User: Which surface of the target does the binder cover? The target is a non-specific serine/threonine protein kinase from Percomorphaceae, possibly just one domain, and the design is a 63-residue minibinder.

Target sequence: MFTRGKGQGKLTGRALDCTAFNQSTEYQRSINPLTHYCLFHLFQVILKQLVDAAKDLEEKHIFHRDIKSENILIETSSDVPRVRIIDFGLSCFAMERSRFRFFYGTAIHTPPECYRGKKYRPGPTTVWQMGVVLYEALHVGDFNTETFLQKELEFNKHLSSHCRNFLDACLTNVPKKRPTLGDLQLHPWLR

Starting binder: MNKKEIIKAAKDAVKWLRENYGTDSDTFFHPILEVLRDEDGDDDFVIPKNMTIDELLEFLEKL

Expert: The surface in question spans part of a helix, a short strand and neighbouring loops, although the starting binder has no reliable placement on the kinase. All structures and changes in binding described here are computed predictions, not measurements.

User: Each step makes swaps in the best design so far. Tell me what A to P at position 13, F to L at position 29 and I to F at position 32 do to affinity.

Expert: They lower predicted affinity, so the starting design stays. Neither version docks convincingly, leaving no contacts to explain it. Proline may disrupt the binder's first helix, but the loop swaps at 29 and 32 could also matter.

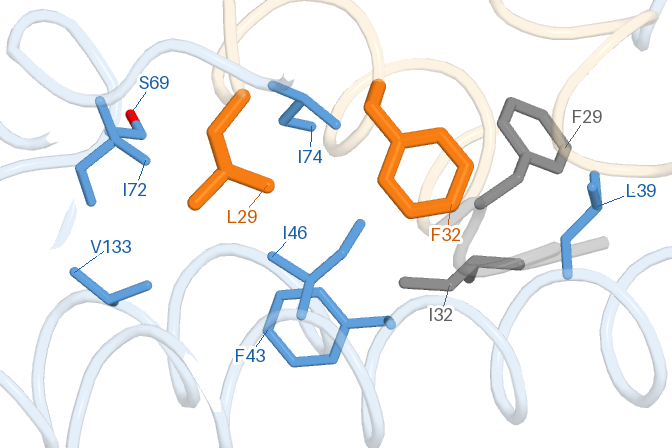
F to L at position 29 and I to F at position 32 near target L39, F43 and I46, with the old binder laid onto the new pose, old side chains gray, new ones orange and target residues blue. Dashes in these pictures mark polar contacts in a single prediction; a bond that most other predictions lack is treated as absent in the text.

User: Would W to R at position 16 and F to Y at position 28 make the binder better?

Expert: Probably not; it looks worse, and both are dropped. The first helix trades an aromatic ring for a positive charge and the loop gains a hydroxyl, but without a trustworthy pose the cause is unclear.

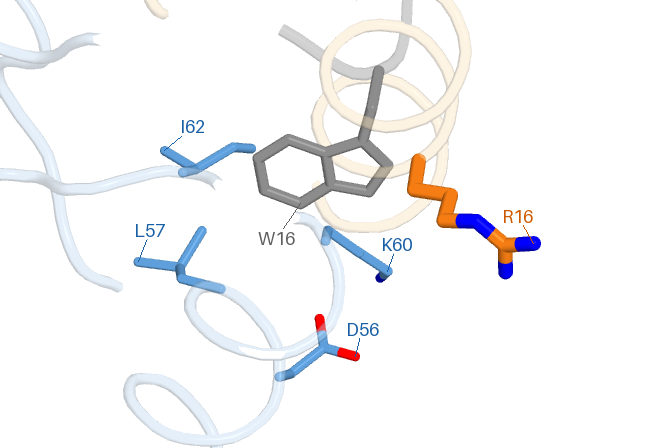
W to R at position 16, with target D56, L57, K60 and I62.

User: Does the variant with W to I at position 16 and L to H at position 17 retain less affinity than the best design so far?

Expert: Yes, it is predicted to retain less, so the start stands. Its placement is still uncertain. Both swaps reduce the first helix's hydrophobic surface, which might be the cost.

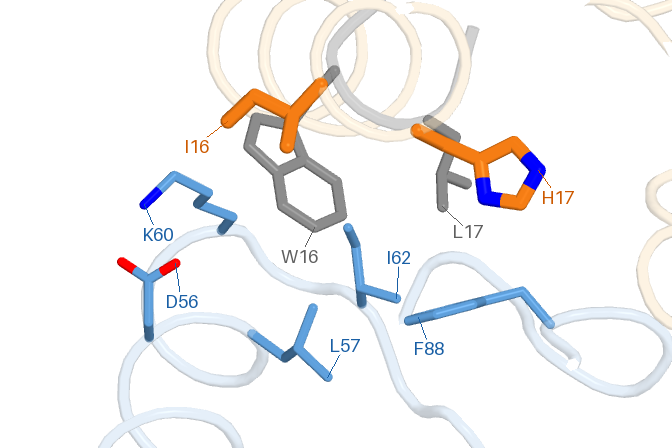
W to I at position 16 and L to H at position 17, with target L57, K60, I62 and F88.

User: Would it bind better or worse after I to L at position 6 and A to L at position 13?

Expert: Worse, by the prediction, and neither is kept. Both first-helix positions remain hydrophobic, and no dependable interface emerges to explain the loss.

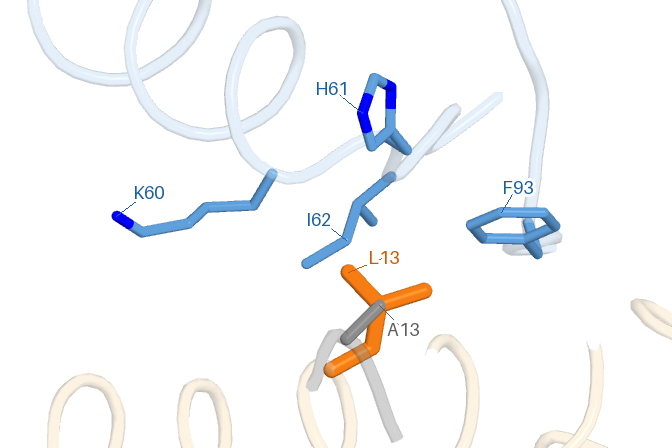
A to L at position 13, with target K60, H61, I62 and F93.

User: Do P to I at position 31 and I to D at position 32 leave affinity intact?

Expert: Predicted affinity actually increases, and both loop swaps carry forward. The binder now has a well-defined pose. Its I31 rests against target F93, while its D32 makes a backbone-to-backbone hydrogen bond with that residue, hydrogen bonds to target S98 and touches target F100. Removing proline may free the loop to align with the target backbone, and aspartate suits a serine hydroxyl, but the credit cannot be divided.

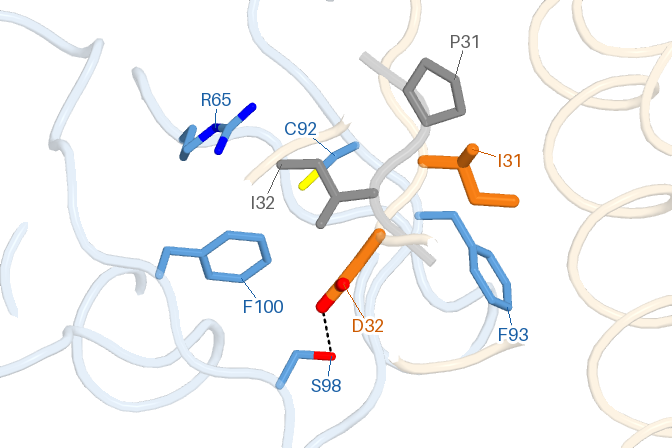
P to I at position 31 and I to D at position 32, with target F93, S98 and F100.

User: Do W to R at position 16 and R to W at position 18 weaken binding?

Expert: Yes, predicted binding falls sharply, so both are discarded. Binder W16 lies against target L57, K60 and I62 beforehand, whereas binder R18 has no lasting contact. Afterwards the pose is unreliable. Losing the broad tryptophan ring is a plausible cause, though this step does not isolate it.

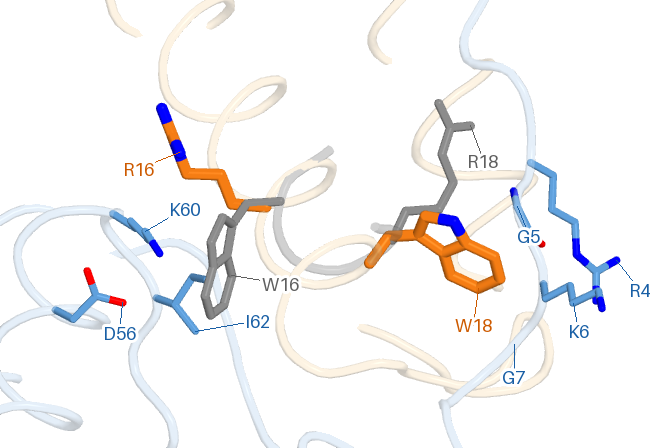
W to R at position 16 and R to W at position 18, with target R4, K6, D56, K60 and I62.

User: Tell me what A to K at position 10 and L to Q at position 17 do to affinity.

Expert: They greatly lower predicted affinity and are left behind. Binder A10 originally touches target F93, and binder L17 meets target I62 and F88. The variant has no clear placement, perhaps because charged and polar groups are costly to bury against these hydrophobic residues.

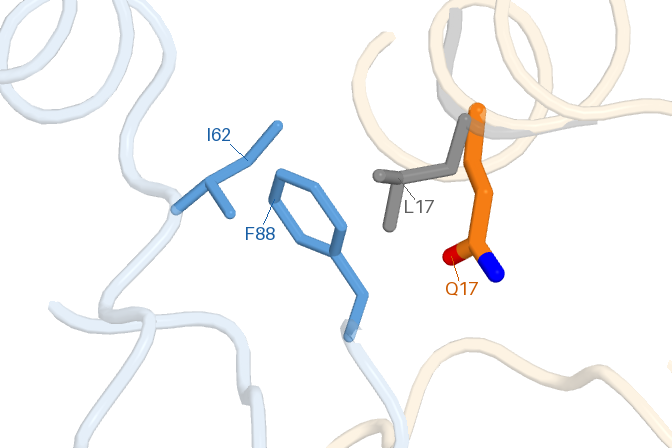
L to Q at position 17, with target I62 and F88.

User: Would A to V at position 9, H to L at position 30 and D to Y at position 40 improve the binder?

Expert: Probably not; it looks worse, so the step 5 design stays. In the binder's loop, H30 forms backbone hydrogen bonds with target S91 and F93 and touches target C92. As the pose shifts, the leucine only grazes target F88 through S91. Binder V9 adds target H61 to its F93 contact, and position 40 has no steady partner either way. The lost backbone pairing seems the likeliest cost.

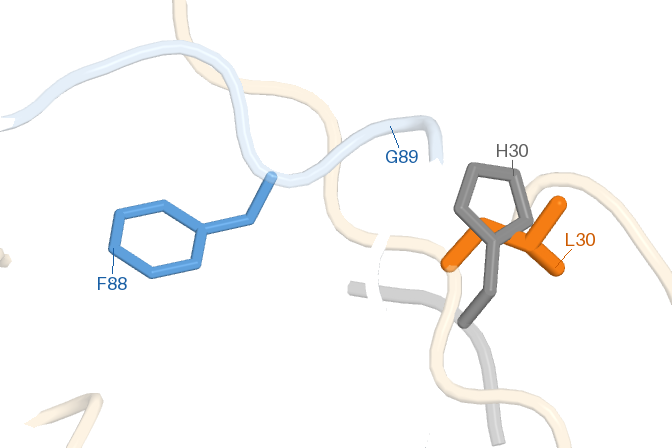
H to L at position 30, with target F88 and G89 and the old binder laid onto the new pose.

User: Does the variant with A to T at position 10 and E to K at position 39 retain less affinity?

Expert: Yes, far less in the prediction, and it is set aside. The defined pose disappears, including binder A10's contact with target F93. Threonine is more polar and less suited to helices, which may matter. Binder E39 has no stable target contact, but reversing its charge could contribute too.

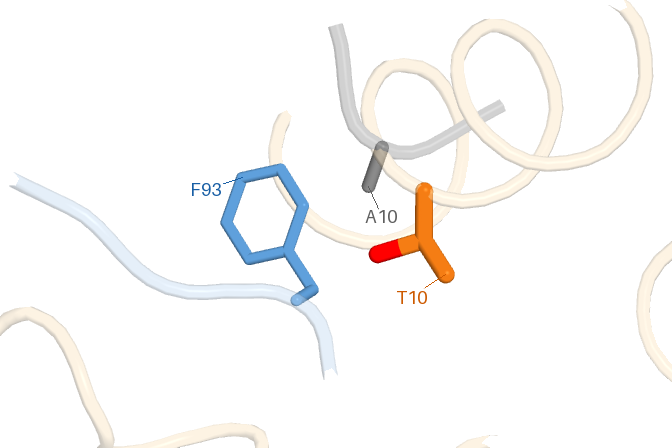
A to T at position 10, with target F93.

User: Would it bind better or worse after A to Y at position 10, W to Y at position 16 and T to V at position 23?

Expert: Better, as modelled, and all three carry forward. Binder Y10 keeps the contact with target F93, so size alone seems unlikely to explain the lysine and threonine results. Binder Y16 holds target K60 but gives up L57 and I62. In the loop, binder V23 reaches target F88, where threonine had no steady partner. The pose also shifts, bringing binder Y21 onto target L57. More hydrophobic cover for the target's phenylalanines may account for the gain.

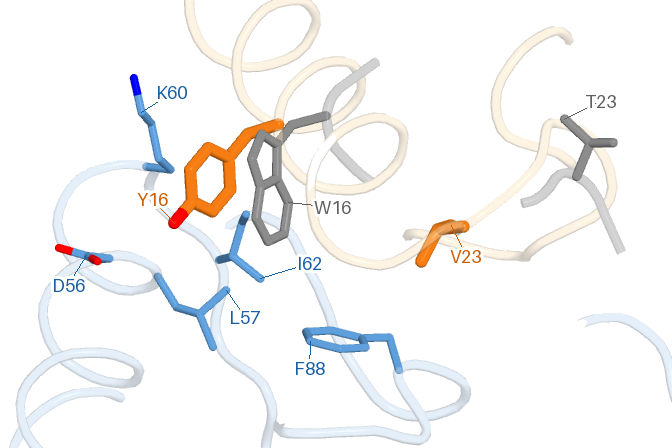
W to Y at position 16 and T to V at position 23, with target L57, K60, I62 and F88.

User: Do F to I at position 29 and L to I at position 56 leave affinity intact?

Expert: Predicted affinity in fact rises greatly, making this the best design so far. Binder I29 keeps the phenylalanine's contacts with target S91 and F93 but loses I62 and C92. On the second helix, binder I56 reaches target F93, which leucine did not steadily do. The binder resettles, with its I6, A9 and Y10 meeting target M95, H61 and A94 respectively. A better overall fit around target F93 may be responsible, though neither swap is tested alone.

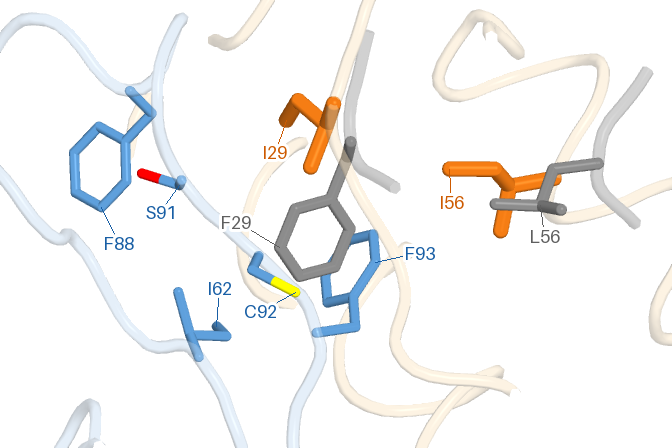
F to I at position 29 and L to I at position 56, with target I62, S91, C92 and F93.

User: Do V to A at position 14, D to F at position 32 and I to M at position 53 weaken binding?

Expert: Yes, computed binding is much weaker, and none is kept. Binder V14 and I53 touch target F93 from separate helices, and their replacements lose that contact as the pose moves. Binder F32 preserves the backbone bond to target F93 but loses the hydrogen bond to target S98. Both the thinner packing and the missing polar contact could hurt.

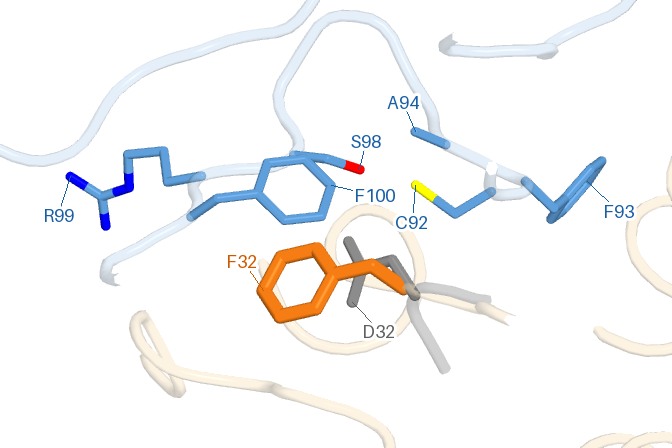
D to F at position 32, with target F93, A94, S98 and F100.

User: Tell me what Y to E at position 16 and V to Y at position 35 do to affinity.

Expert: They leave predicted affinity about unchanged, so the step 11 design stays. Binder Y16 hydrogen bonds to target D56 and leans on target K60. Glutamate forms a salt bridge with that lysine but sits near the like-charged aspartate, so the effects may cancel. At binder position 35, either residue touches target M95 and R97 and hydrogen bonds to the latter.

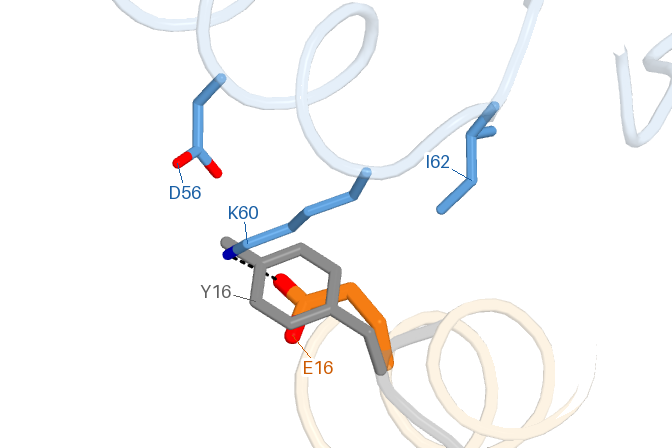
Y to E at position 16, with target D56, K60 and I62.

User: Would A to M at position 9 and I to L at position 29 make the binder better?

Expert: Probably not; it looks far worse, and both are dropped. Binder M9 reaches beyond target H61 to F93 and M95, while binder L29 trades target F93 for C92. In the altered pose, binder I6 and Y10 lose target M95. Methionine may crowd out its neighbours, or leucine's different branching may seat the loop poorly.

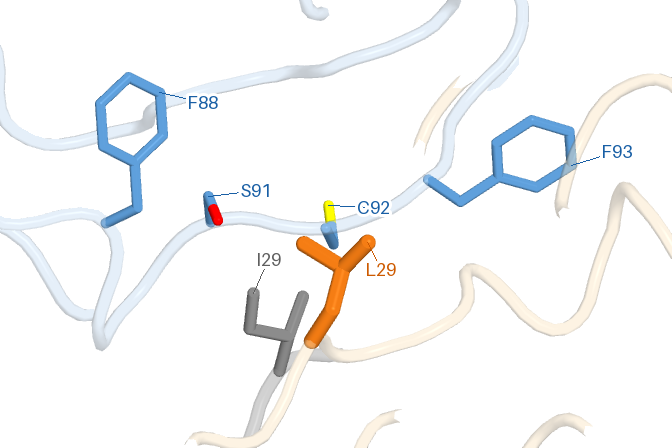
I to L at position 29, with target F88, S91, C92 and F93.

User: Does the variant with A to R at position 13, Y to E at position 16 and H to Y at position 30 retain less affinity?

Expert: Yes, it is expected to retain far less and is not adopted. No credible pose remains. Binder A13 sits against target I62 and F93, probably a poor spot for a long, charged arginine. Binder H30 hydrogen bonds to target R65 and touches target C92 and Y104, where tyrosine may not fit. Glutamate at 16 appears tolerated in step 13, which points toward the other two swaps.

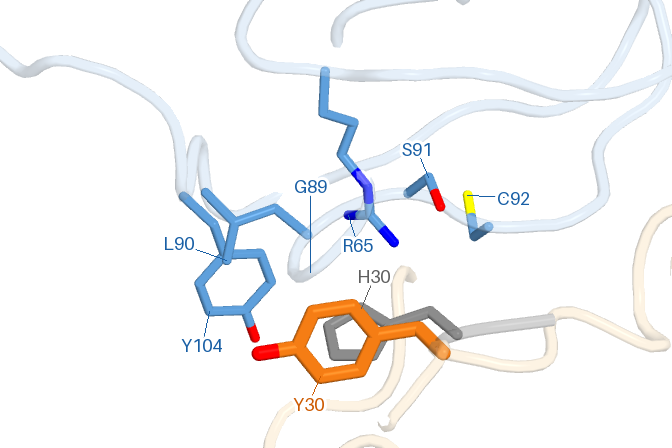
H to Y at position 30, with target R65, S91, C92 and Y104.

User: Would it bind better or worse after Y to F at position 21 and H to I at position 30?

Expert: Worse, according to the prediction, so neither stays. Binder F21 keeps target L57 and F88 but loses I85. Binder I30 keeps target C92 and the backbone bond to F93, but loses target Y104 and the hydrogen bonds to R65 and S91. Histidine's compact polar ring may suit this site, consistent with the leucine and tyrosine variants, though each includes other swaps.

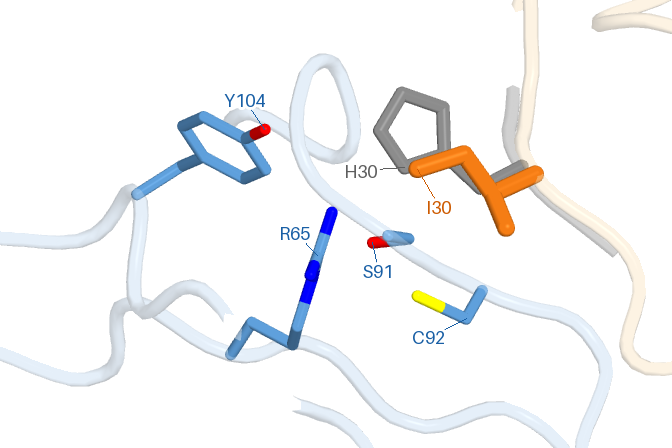
H to I at position 30, with target R65, S91, C92 and Y104.

User: Do Y to M at position 16 and I to K at position 29 leave affinity intact?

Expert: No, predicted affinity drops steeply, and both are rejected. Binder M16 touches target D56, L57, K60 and I62 but lacks tyrosine's hydrogen bond. Binder K29 loses isoleucine's hold on target S91 and F93, and the shifted first helix gives up its contact with target H61, among others. A charge beside target F93 is plausibly unfavorable, although the methionine may share the blame.

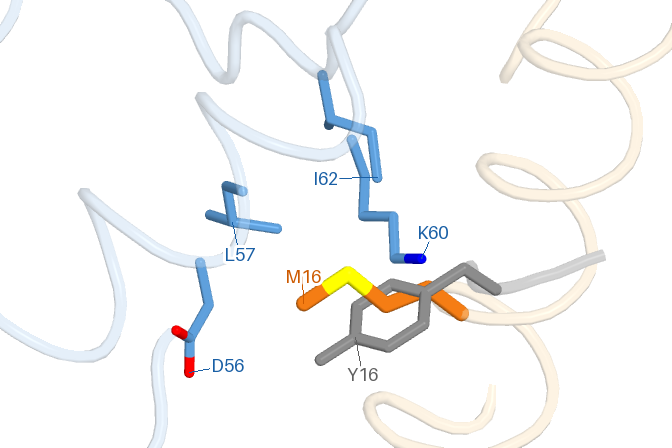
Y to M at position 16, with target D56, L57, K60 and I62.

User: Which design is best overall?

Expert: The step 11 design, which combines the swaps from steps 5, 10 and 11. It has a confidently modelled interface and is predicted to bind far better than the start.

Final binder: MNKKEIIKAYKDAVKYLRENYGVDSDTFIHIDLEVLRDEDGDDDFVIPKNMTIDEILEFLEKL

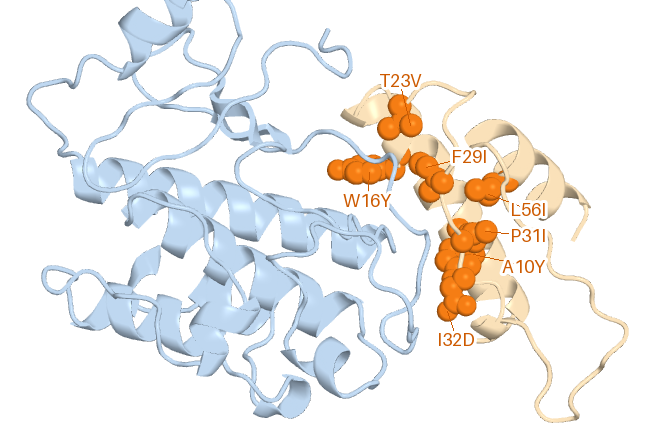
The whole final complex, with the target pale blue, the binder pale orange and side chains that differ from the start as orange spheres.

User: What does this target want from a binder?

Expert: The predictions favor a hydrophobic enclosure for target F93, built from binder Y10, A13, V14, L17, I29, I31, I53 and I56. Next to it, binder L17, Y21 and V23 cover target F88.

They also favor a loop that pairs with the backbone of target S91 and F93, with histidine at binder position 30 to hydrogen bond to target R65 and aspartate at 32 for target S98. Elsewhere there seems to be more freedom: tyrosine or glutamate at 16 can meet target K60, and valine or tyrosine at 35 can meet target M95 and R97.

They argue against charged or small polar residues at binder positions 10, 17 and 29, arginine at 16, larger side chains at 9 and 13, and replacing binder H30 or D32. Even leucine for isoleucine at 29 looks risky. Because the swaps come in groups, each preference is an inference, but together they favor closely fitted hydrophobic side chains around target F93 with the loop's hydrogen bonds preserved.